User: The target is a copper-binding protein from Polynucleobacter.

Target sequence: MKKFVFGILFLITSLSWAAPDWTKAQIVKVEPERHRIVLKHERIQSIDMDAMTMLFDTAPKLNLKGYKAGDQVRFQVKISDGALEVVALEKAP

Starting nanobody, numbered sequentially along the chain: EVQLVESGGGVVQPGGSLRLSCVASRITVSERQMAWYRQTPGNQRDWLATIIPDGNTAYADSVKGRFTVSRDNAKNTVYLQMNSLRPEDTALYYCRDDDDDYWGQGTLVTVSS

Modelled complex:
Amino acid sequence: MKKFVFGILFLITSLSWAAPDWTKAQIVKVEPERHRIVLKHERIQSIDMDAMTMLFDTAPKLNLKGYKAGDQVRFQVKISDGALEVVALEKAP
Amino acid sequence: EVQLVESGGGVVQPGGSLRLSCVASRITVSERQMAWYRQTPGNQRDWLATIIPDGNTAYADSVKGRFTVSRDNAKNTVYLQMNSLRPEDTALYYCRDDDDDYWGQGTLVTVSS
């Protein structure tokens, strides 16, 4: 009979989830009223996107007030109902 | 006024190929973030591919490896090469100028046996 710990580890490794894919970036421009942001970002692993400076639409509920050009941030993108959007944004240390 | 005119849509069998064109006026495509989207009736527009001024590209997982975005700066035109087409690729295809949020009127692609 396999040990209890082995069963737990097997489930954890089988659920080797895509942990939240945070990407570092510097904000180039913020358009809060248009729900848009321009990010000079590092490689986005979740969608295999190379480092570049790109404009992103942001999820409507994401609050962009308090962010400005030059800020160091980390962010997440998702494709939700076909749309590529920034869905999470935080100031980086 | 900016105009984006898509063309190259049509009817094709599964596994076939099409190349879409987006001819732009009053903007220079090489200076813009340009994108392709598609839409089926009753649904939101789905992002497919983006090309940025430095030539880097990004793709949605559903089309990666099958679709290629490119441009011809002398013709002020953005292309979408679509290979290995599937029935679920049937849609109205749009070109977008992401910088100023301009859209073309679309070109219809139908993948059917």
């Amino acid at each position: 009979m396999k040990k209890f710990v082995f069963g737990i580890l097997f489930l954890i490794t089988s659920l080797s989830w895509a942990a939240p894919d945070w990407t570092k970036a510097q904000i180039v421009k913020v358009e809060p009223e248009r729900h848009r942001i321009v990010l000079k970002h590092e490689r986005i692993q979740s969608i295999d996107m190379d480092a570049m400076t790109m404009l992103f639409d942001t999820a409507p509920k994401l609050n962009l007030k308090g962010y400005k050009a030059g800020d160091q941030v980390r962010f997440q993108v998702k494709i939700s109902d076909g749309a590529l959007e920034v869905v999470a944004l935080e100031k980086a240390p | 006024e900016v105009q984006l005119v898509e063309s190259g849509g049509g009817v094709v069998q599964p596994g076939g190929s099409l190349r879409l064109s987006c001819v732009a006026s009053r903007i220079t495509v090489s200076e813009r973030q340009m994108a392709w989207y598609r839409q089926t009736p009753g649904n939101q527009r789905d992002w497919l591919a983006t090309i940025i001024p430095d030539g880097n590209t990004a793709y949605a997982d559903s089309v990666k490896g099958r679709f290629t975005v490119s441009r011809d700066n002398a013709k002020n035109t953005v292309y979408l090469q679509m290979n290995s087409l599937r029935p679920e690729d049937t849609a109205l295809y749009y070109c977008r100028d992401d910088d100023d949020d301009y859209w073309g009127q679309g070109t219809l692609v139908t993948v059917s046996s």

Advisor: Every structure and binding outcome here comes from computation, not measurement.

User: Would you expect Ile52 to Phe to loosen this binder's hold on the target?

Advisor: Yes, the predicted hold loosens. In CDR2, the binder's Ile52 rests against the target's Met52, but the mutant has no reliable pose. The ring may be too bulky here.

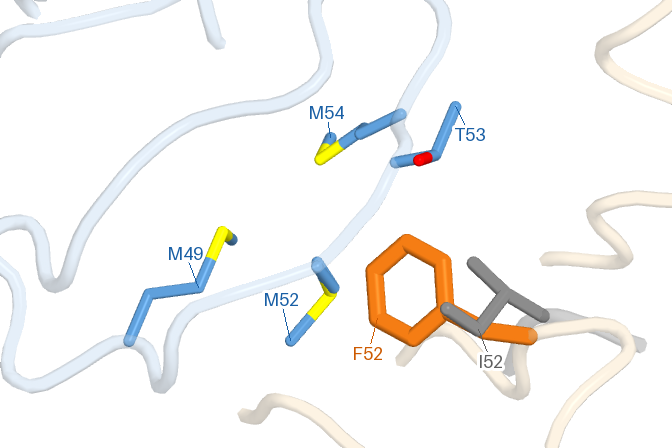
Ile52 to Phe, with the old side chain gray, the new one orange, and target Met49, Met52, Thr53 and Met54 blue. Only one of the repeated predictions is pictured each time, with dashes for its possible hydrogen bonds; the text goes by what most predictions agree on, which may be fewer bonds.

User: Gln33 to Tyr: good idea or bad idea for binding?

Advisor: Bad idea; predicted binding drops. Gln33 in CDR1 lies against target Met54 and Leu55 and hydrogen-bonds to the Leu55 backbone. The mutant cannot be placed confidently, perhaps because tyrosine cannot reproduce that bond's geometry.

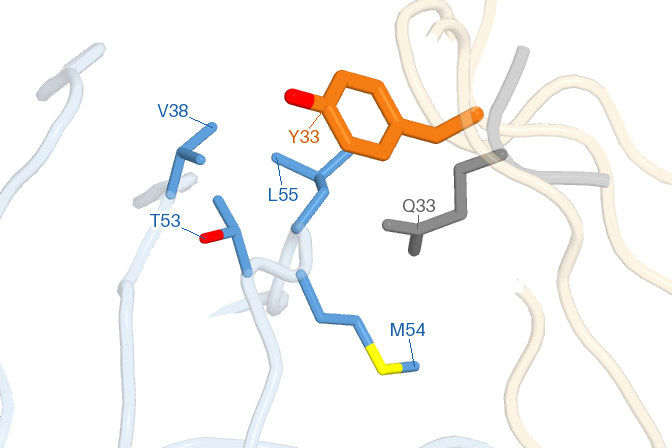
Gln33 to Tyr, with target Val38, Thr53, Met54 and Leu55.

User: Would Asp99 to Leu make the binder better?

Advisor: Probably not; predicted binding looks unchanged. This CDR3 residue hydrogen-bonds to target Arg36 through its backbone, as leucine still does. Added contacts, from binder Trp47 to target Met49 and binder Lys64 to the target's Asp48 backbone, bring no clear gain.

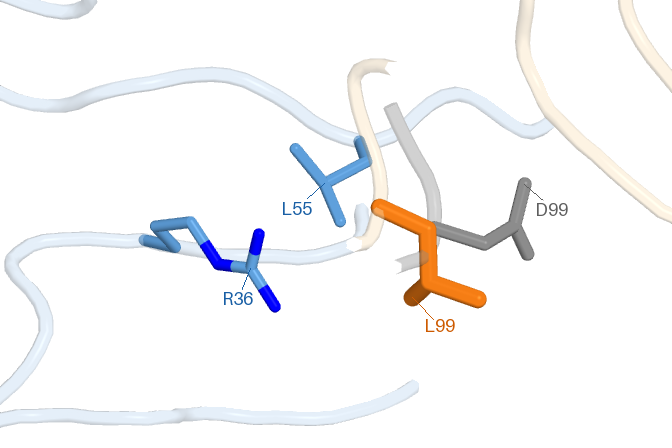
Asp99 to Leu, with target Arg36 and Leu55.

User: Does the Gln33 to Leu mutant bind less or more avidly than the parent?

Advisor: Less avidly, by prediction, with no dependable pose. Leucine is close to glutamine in size but cannot hydrogen-bond to the target's Leu55 backbone. Together with the tyrosine result, this suggests the amide matters.

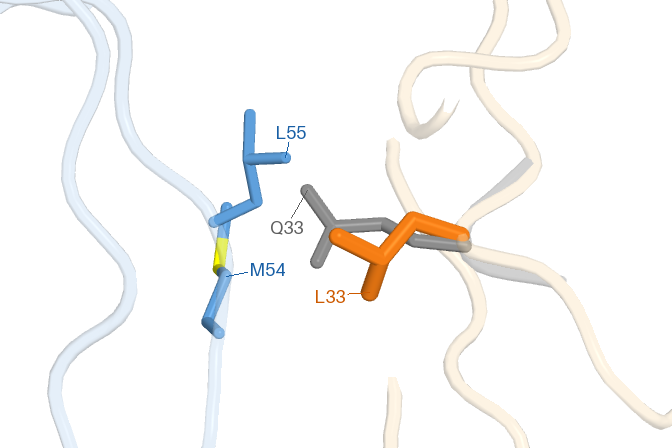
Gln33 to Leu, overlaid on the parent's pose, with target Met54 and Leu55.

User: Is binding worse or better with Asp101 to Pro?

Advisor: Neither; it is predicted to stay about level. Asp101 in CDR3 grazes target Arg34 and Arg36, while proline grazes only Arg36. The pose shifts, parting binder Asp46 from target Gly82 and binder Asn56 from target Met52, at little apparent cost.

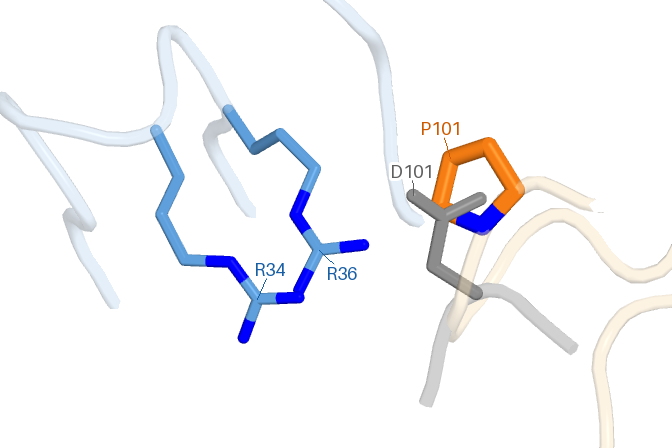
Asp101 to Pro, with target Arg34 and Arg36.

User: Suppose Tyr59 became Trp. What would happen to binding?

Advisor: Little change is expected. Neither ring makes lasting contact with the target from this CDR2 position, so the starting design remains the parent.

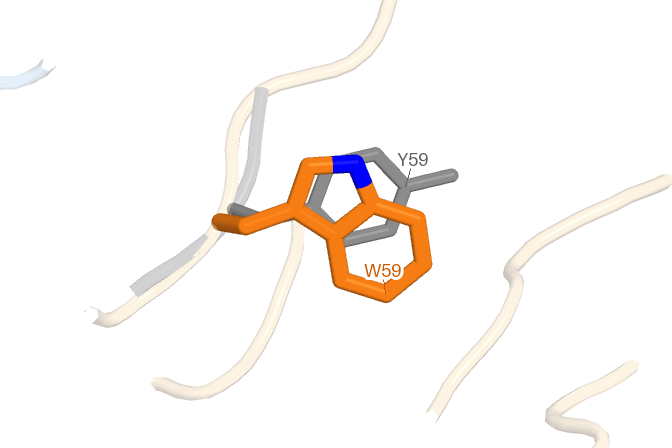
Tyr59 to Trp, with no target residue near enough to draw.

User: Would you expect Asp98 to Gln to loosen the hold?

Advisor: No, it tightens the predicted hold. This CDR3 residue keeps its backbone hydrogen bond to target Arg36 and now also leans on target Leu55. A longer, uncharged side chain plausibly suits that hydrophobic neighbor. This mutant becomes the parent.

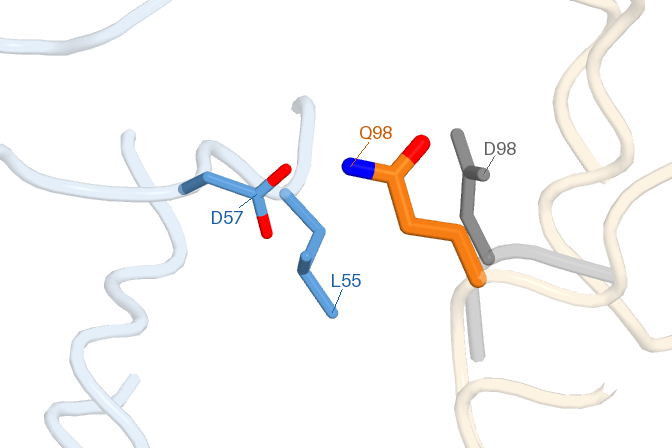
Asp98 to Gln, with target Leu55 and Asp57.

User: Asp101 to Tyr: good idea or bad idea?

Advisor: Bad idea; predicted binding drops sharply, and no trustworthy pose emerges. Aspartate only brushes target Arg34 and Arg36, and proline was tolerated, so lost charge alone is an unlikely explanation. The ring may disturb the loop.

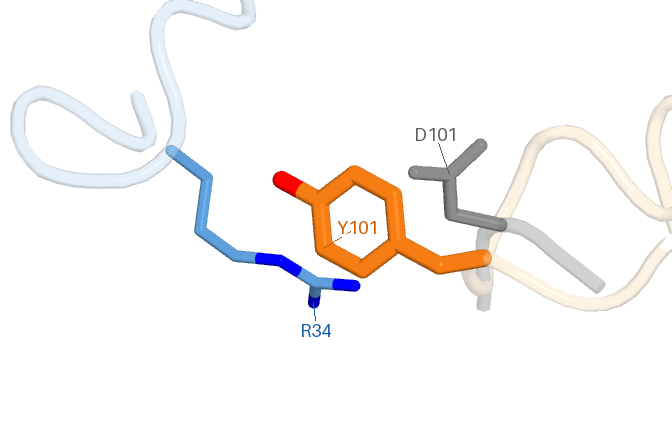
Asp101 to Tyr, with target Arg34.

User: Would Ile52 to Thr make the binder better?

Advisor: Probably, yes; predicted binding improves greatly, and this becomes the parent. Isoleucine presses on target Met52, whereas threonine only skims Met52 and Thr53. Lighter contact does not itself explain the gain, but a smaller, more polar residue may fit this strand more comfortably.

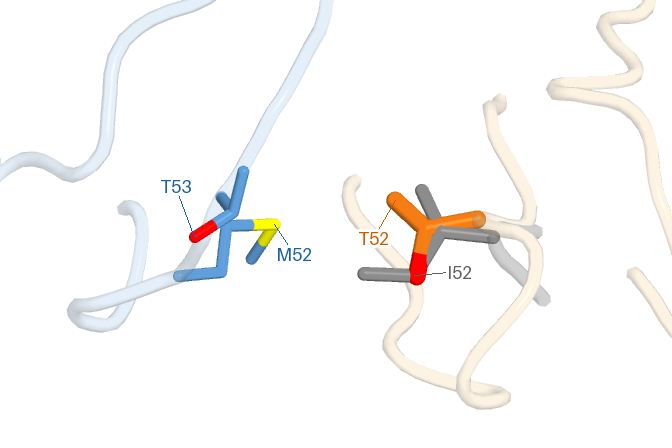
Ile52 to Thr, with target Met52 and Thr53.

User: Does the Asp99 to Glu mutant bind less or more avidly than the parent?

Advisor: About equally avidly, as modelled. The binder's backbone here now hydrogen-bonds to both Arg34 and Arg36 of the target, with either acid. As with leucine, the side chain seems to matter little.

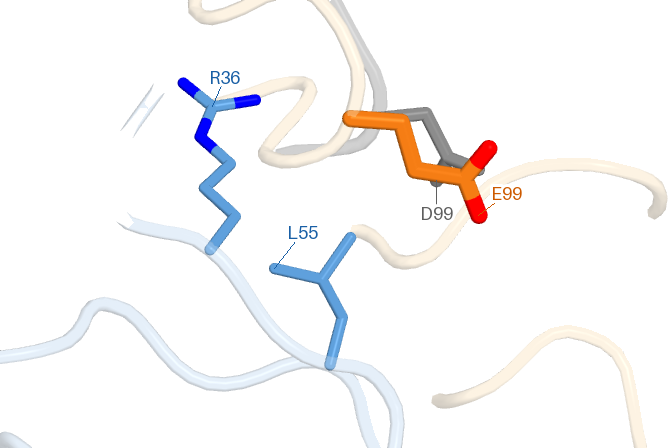
Asp99 to Glu, with target Arg36 and Leu55.

User: Is binding worse or better with Asp101 to Gln?

Advisor: Much worse, the prediction says. Glutamine still grazes target Arg34 and Arg36, and binder Gln33 gains contact with target Met54. However, binder Trp47 leaves target Ile79, and binder Lys64 loses its hydrogen bond to the target's Ile47 backbone. Aspartate and proline may support a loop shape that glutamine and tyrosine do not.

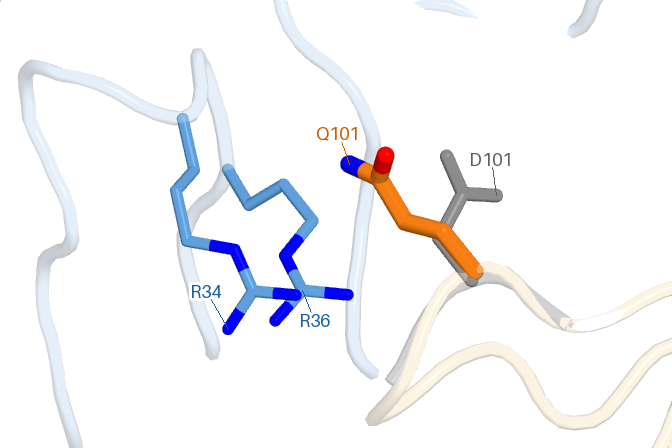
Asp101 to Gln, with target Arg34 and Arg36.

User: Suppose Asn56 became Phe. What would happen?

Advisor: Probably little change in computed binding. Both side chains lie against target Met52 from CDR2, and the ring finds no new partner. The parent keeps Asn56.

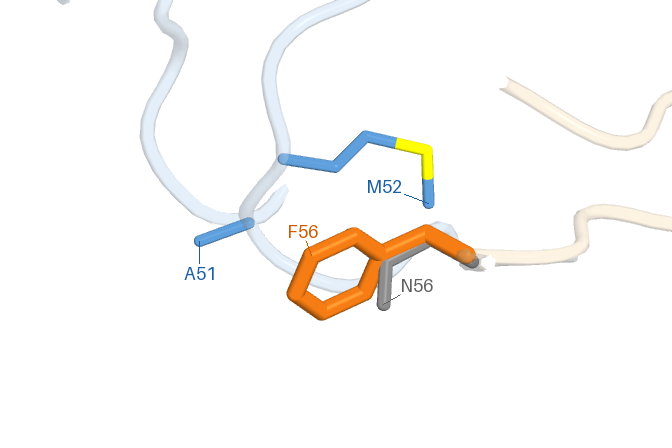
Asn56 to Phe, with target Ala51 and Met52.

User: Would you expect Arg96 to Asp to loosen the hold?

Advisor: Yes, the predicted hold loosens greatly. Arg96 in CDR3 forms a salt bridge with target Asp57, whereas aspartate makes no lasting contact and would probably be repelled. A new contact between binder Gln44 and target Asp81 does not compensate.

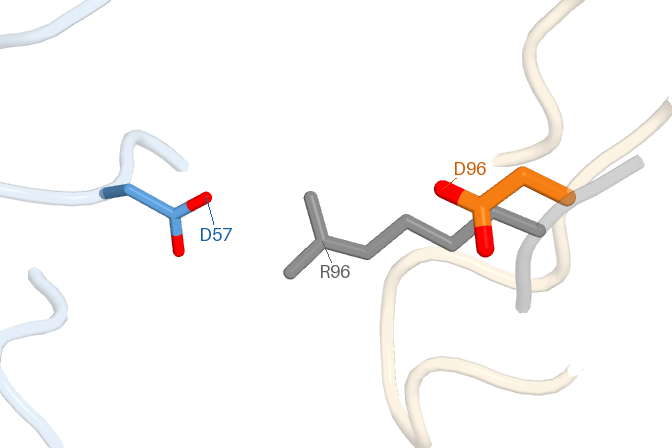
Arg96 to Asp, with target Asp57.

User: Thr52 to Gln: good idea or bad idea?

Advisor: Bad idea; predicted affinity falls steeply. Threonine sits lightly against target Met52 and Thr53, while the glutamine mutant finds no convincing pose. Polarity alone seems insufficient: the results with phenylalanine, isoleucine and glutamine all suggest limited room.

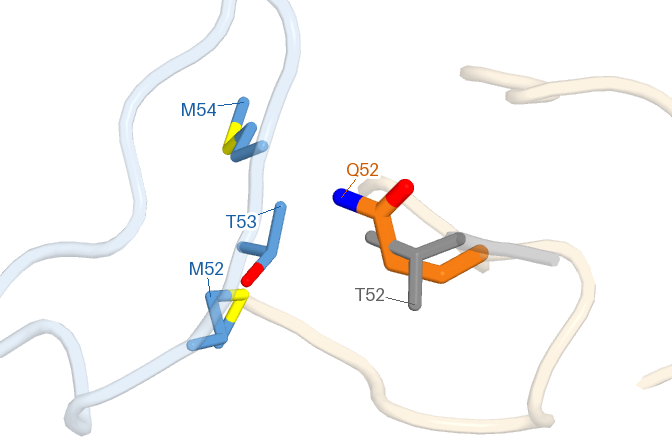
Thr52 to Gln, with target Met52, Thr53 and Met54.

User: Would Pro53 to Ile make the binder better?

Advisor: Probably, yes; predicted binding improves, making this the parent. Neither residue steadily touches the target, but the binder's neighboring Thr52 now settles against target Met54. Removing proline's backbone constraint may let CDR2 adjust.

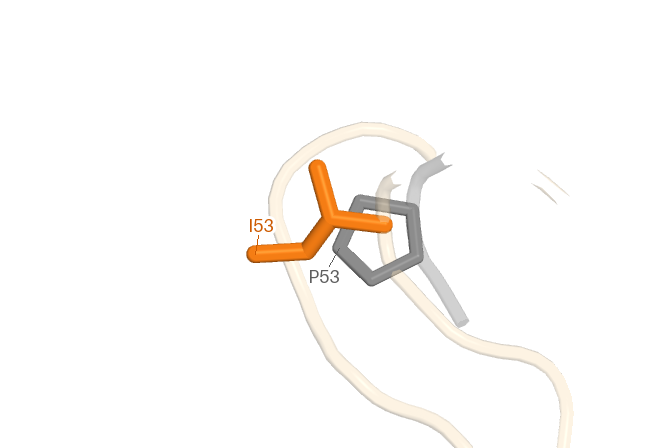
Pro53 to Ile, with no target residue near enough to draw.

User: Does the Ala58 to Lys mutant bind less or more avidly than the parent?

Advisor: Far less avidly, by prediction. Ala58 in CDR2 nestles against target Met49 and Met52, and the mutant has no reliable pose. A long, charged side chain probably fits poorly beside these methionines.

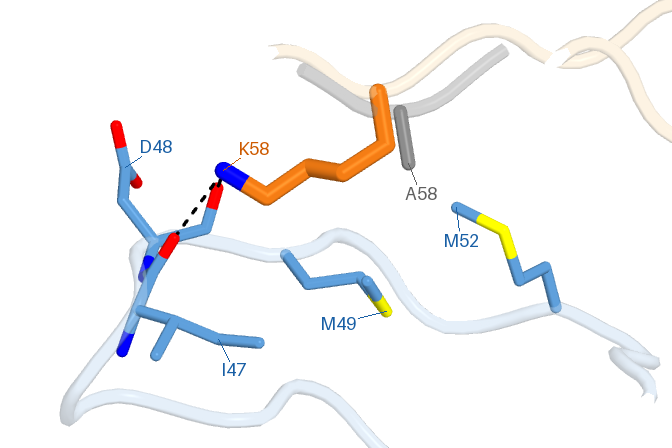
Ala58 to Lys, with target Ile47, Asp48, Met49 and Met52.

User: Is binding worse or better with Ala58 to Phe?

Advisor: Much worse, as computed. The ring keeps target Met49 and reaches Ile47 and Leu84, but gives up Met52. Binder Trp47 loses target Ile79, binder Thr52 loses target Met54, and binder Lys64 loses its bond to the target's Ile47 backbone. Even hydrophobic bulk seems to pry the surrounding interface apart.

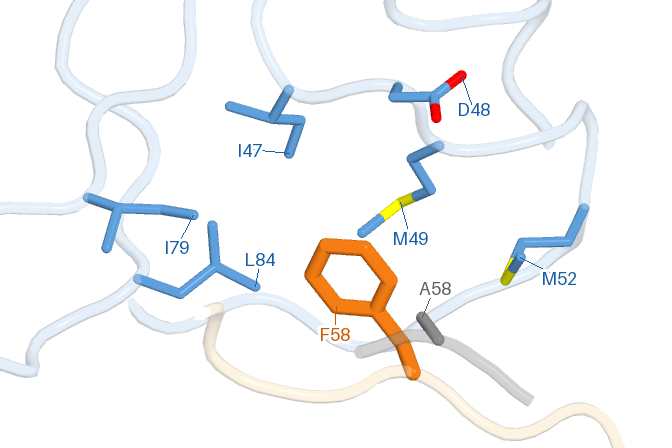
Ala58 to Phe, with target Ile47, Asp48, Met49, Met52, Ile79 and Leu84.

User: Which design comes out best?

Advisor: The one combining Asp98 to Gln, Ile52 to Thr and Pro53 to Ile. It is predicted to bind far better than the starting nanobody, with a confidently modelled interface.

Its sequence: EVQLVESGGGVVQPGGSLRLSCVASRITVSERQMAWYRQTPGNQRDWLATITIDGNTAYADSVKGRFTVSRDNAKNTVYLQMNSLRPEDTALYYCRDQDDDYWGQGTLVTVSS

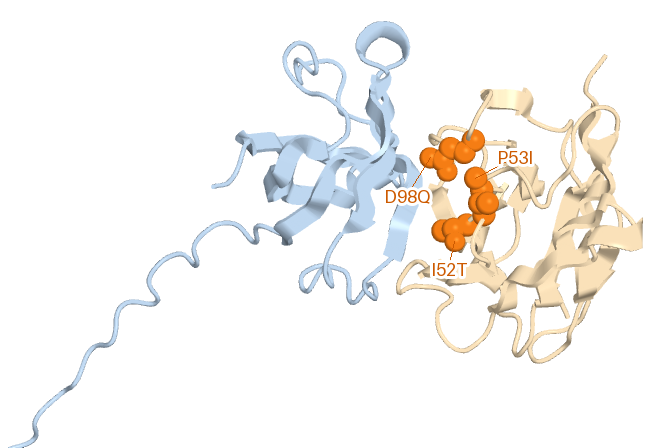
The final complex, with the target pale blue, the binder pale orange and the changed side chains as orange spheres.

User: What does this target want from a binder?

Advisor: The predictions favor small side chains against its methionines: binder Ala58 on Met49 and Met52, and binder Thr52 on Met54, apparently helped by isoleucine at binder position 53. They also favor binder Gln33 hydrogen-bonding to the target's Leu55 backbone, binder Gln98 resting on Leu55, and a positive charge at binder position 96 to pair with target Asp57. Binder residues 98 and 99 hold target Arg36 through their backbones.

The framework contributes too, though its contacts are untested by edits. Binder Trp47 covers target Ile79 and Leu84 and shares a backbone hydrogen bond with Gly82. Binder Lys64 bonds to the backbone of target Ile47 and Asp48 and forms a salt bridge with Asp48.

On the binder, positions 56, 59 and 99 tolerate the replacements tried without clear gain. The predictions argue against bulk at 52 or 58, tyrosine or leucine at 33, an acid at 96, and tyrosine or glutamine at 101, even though that position hardly meets the target.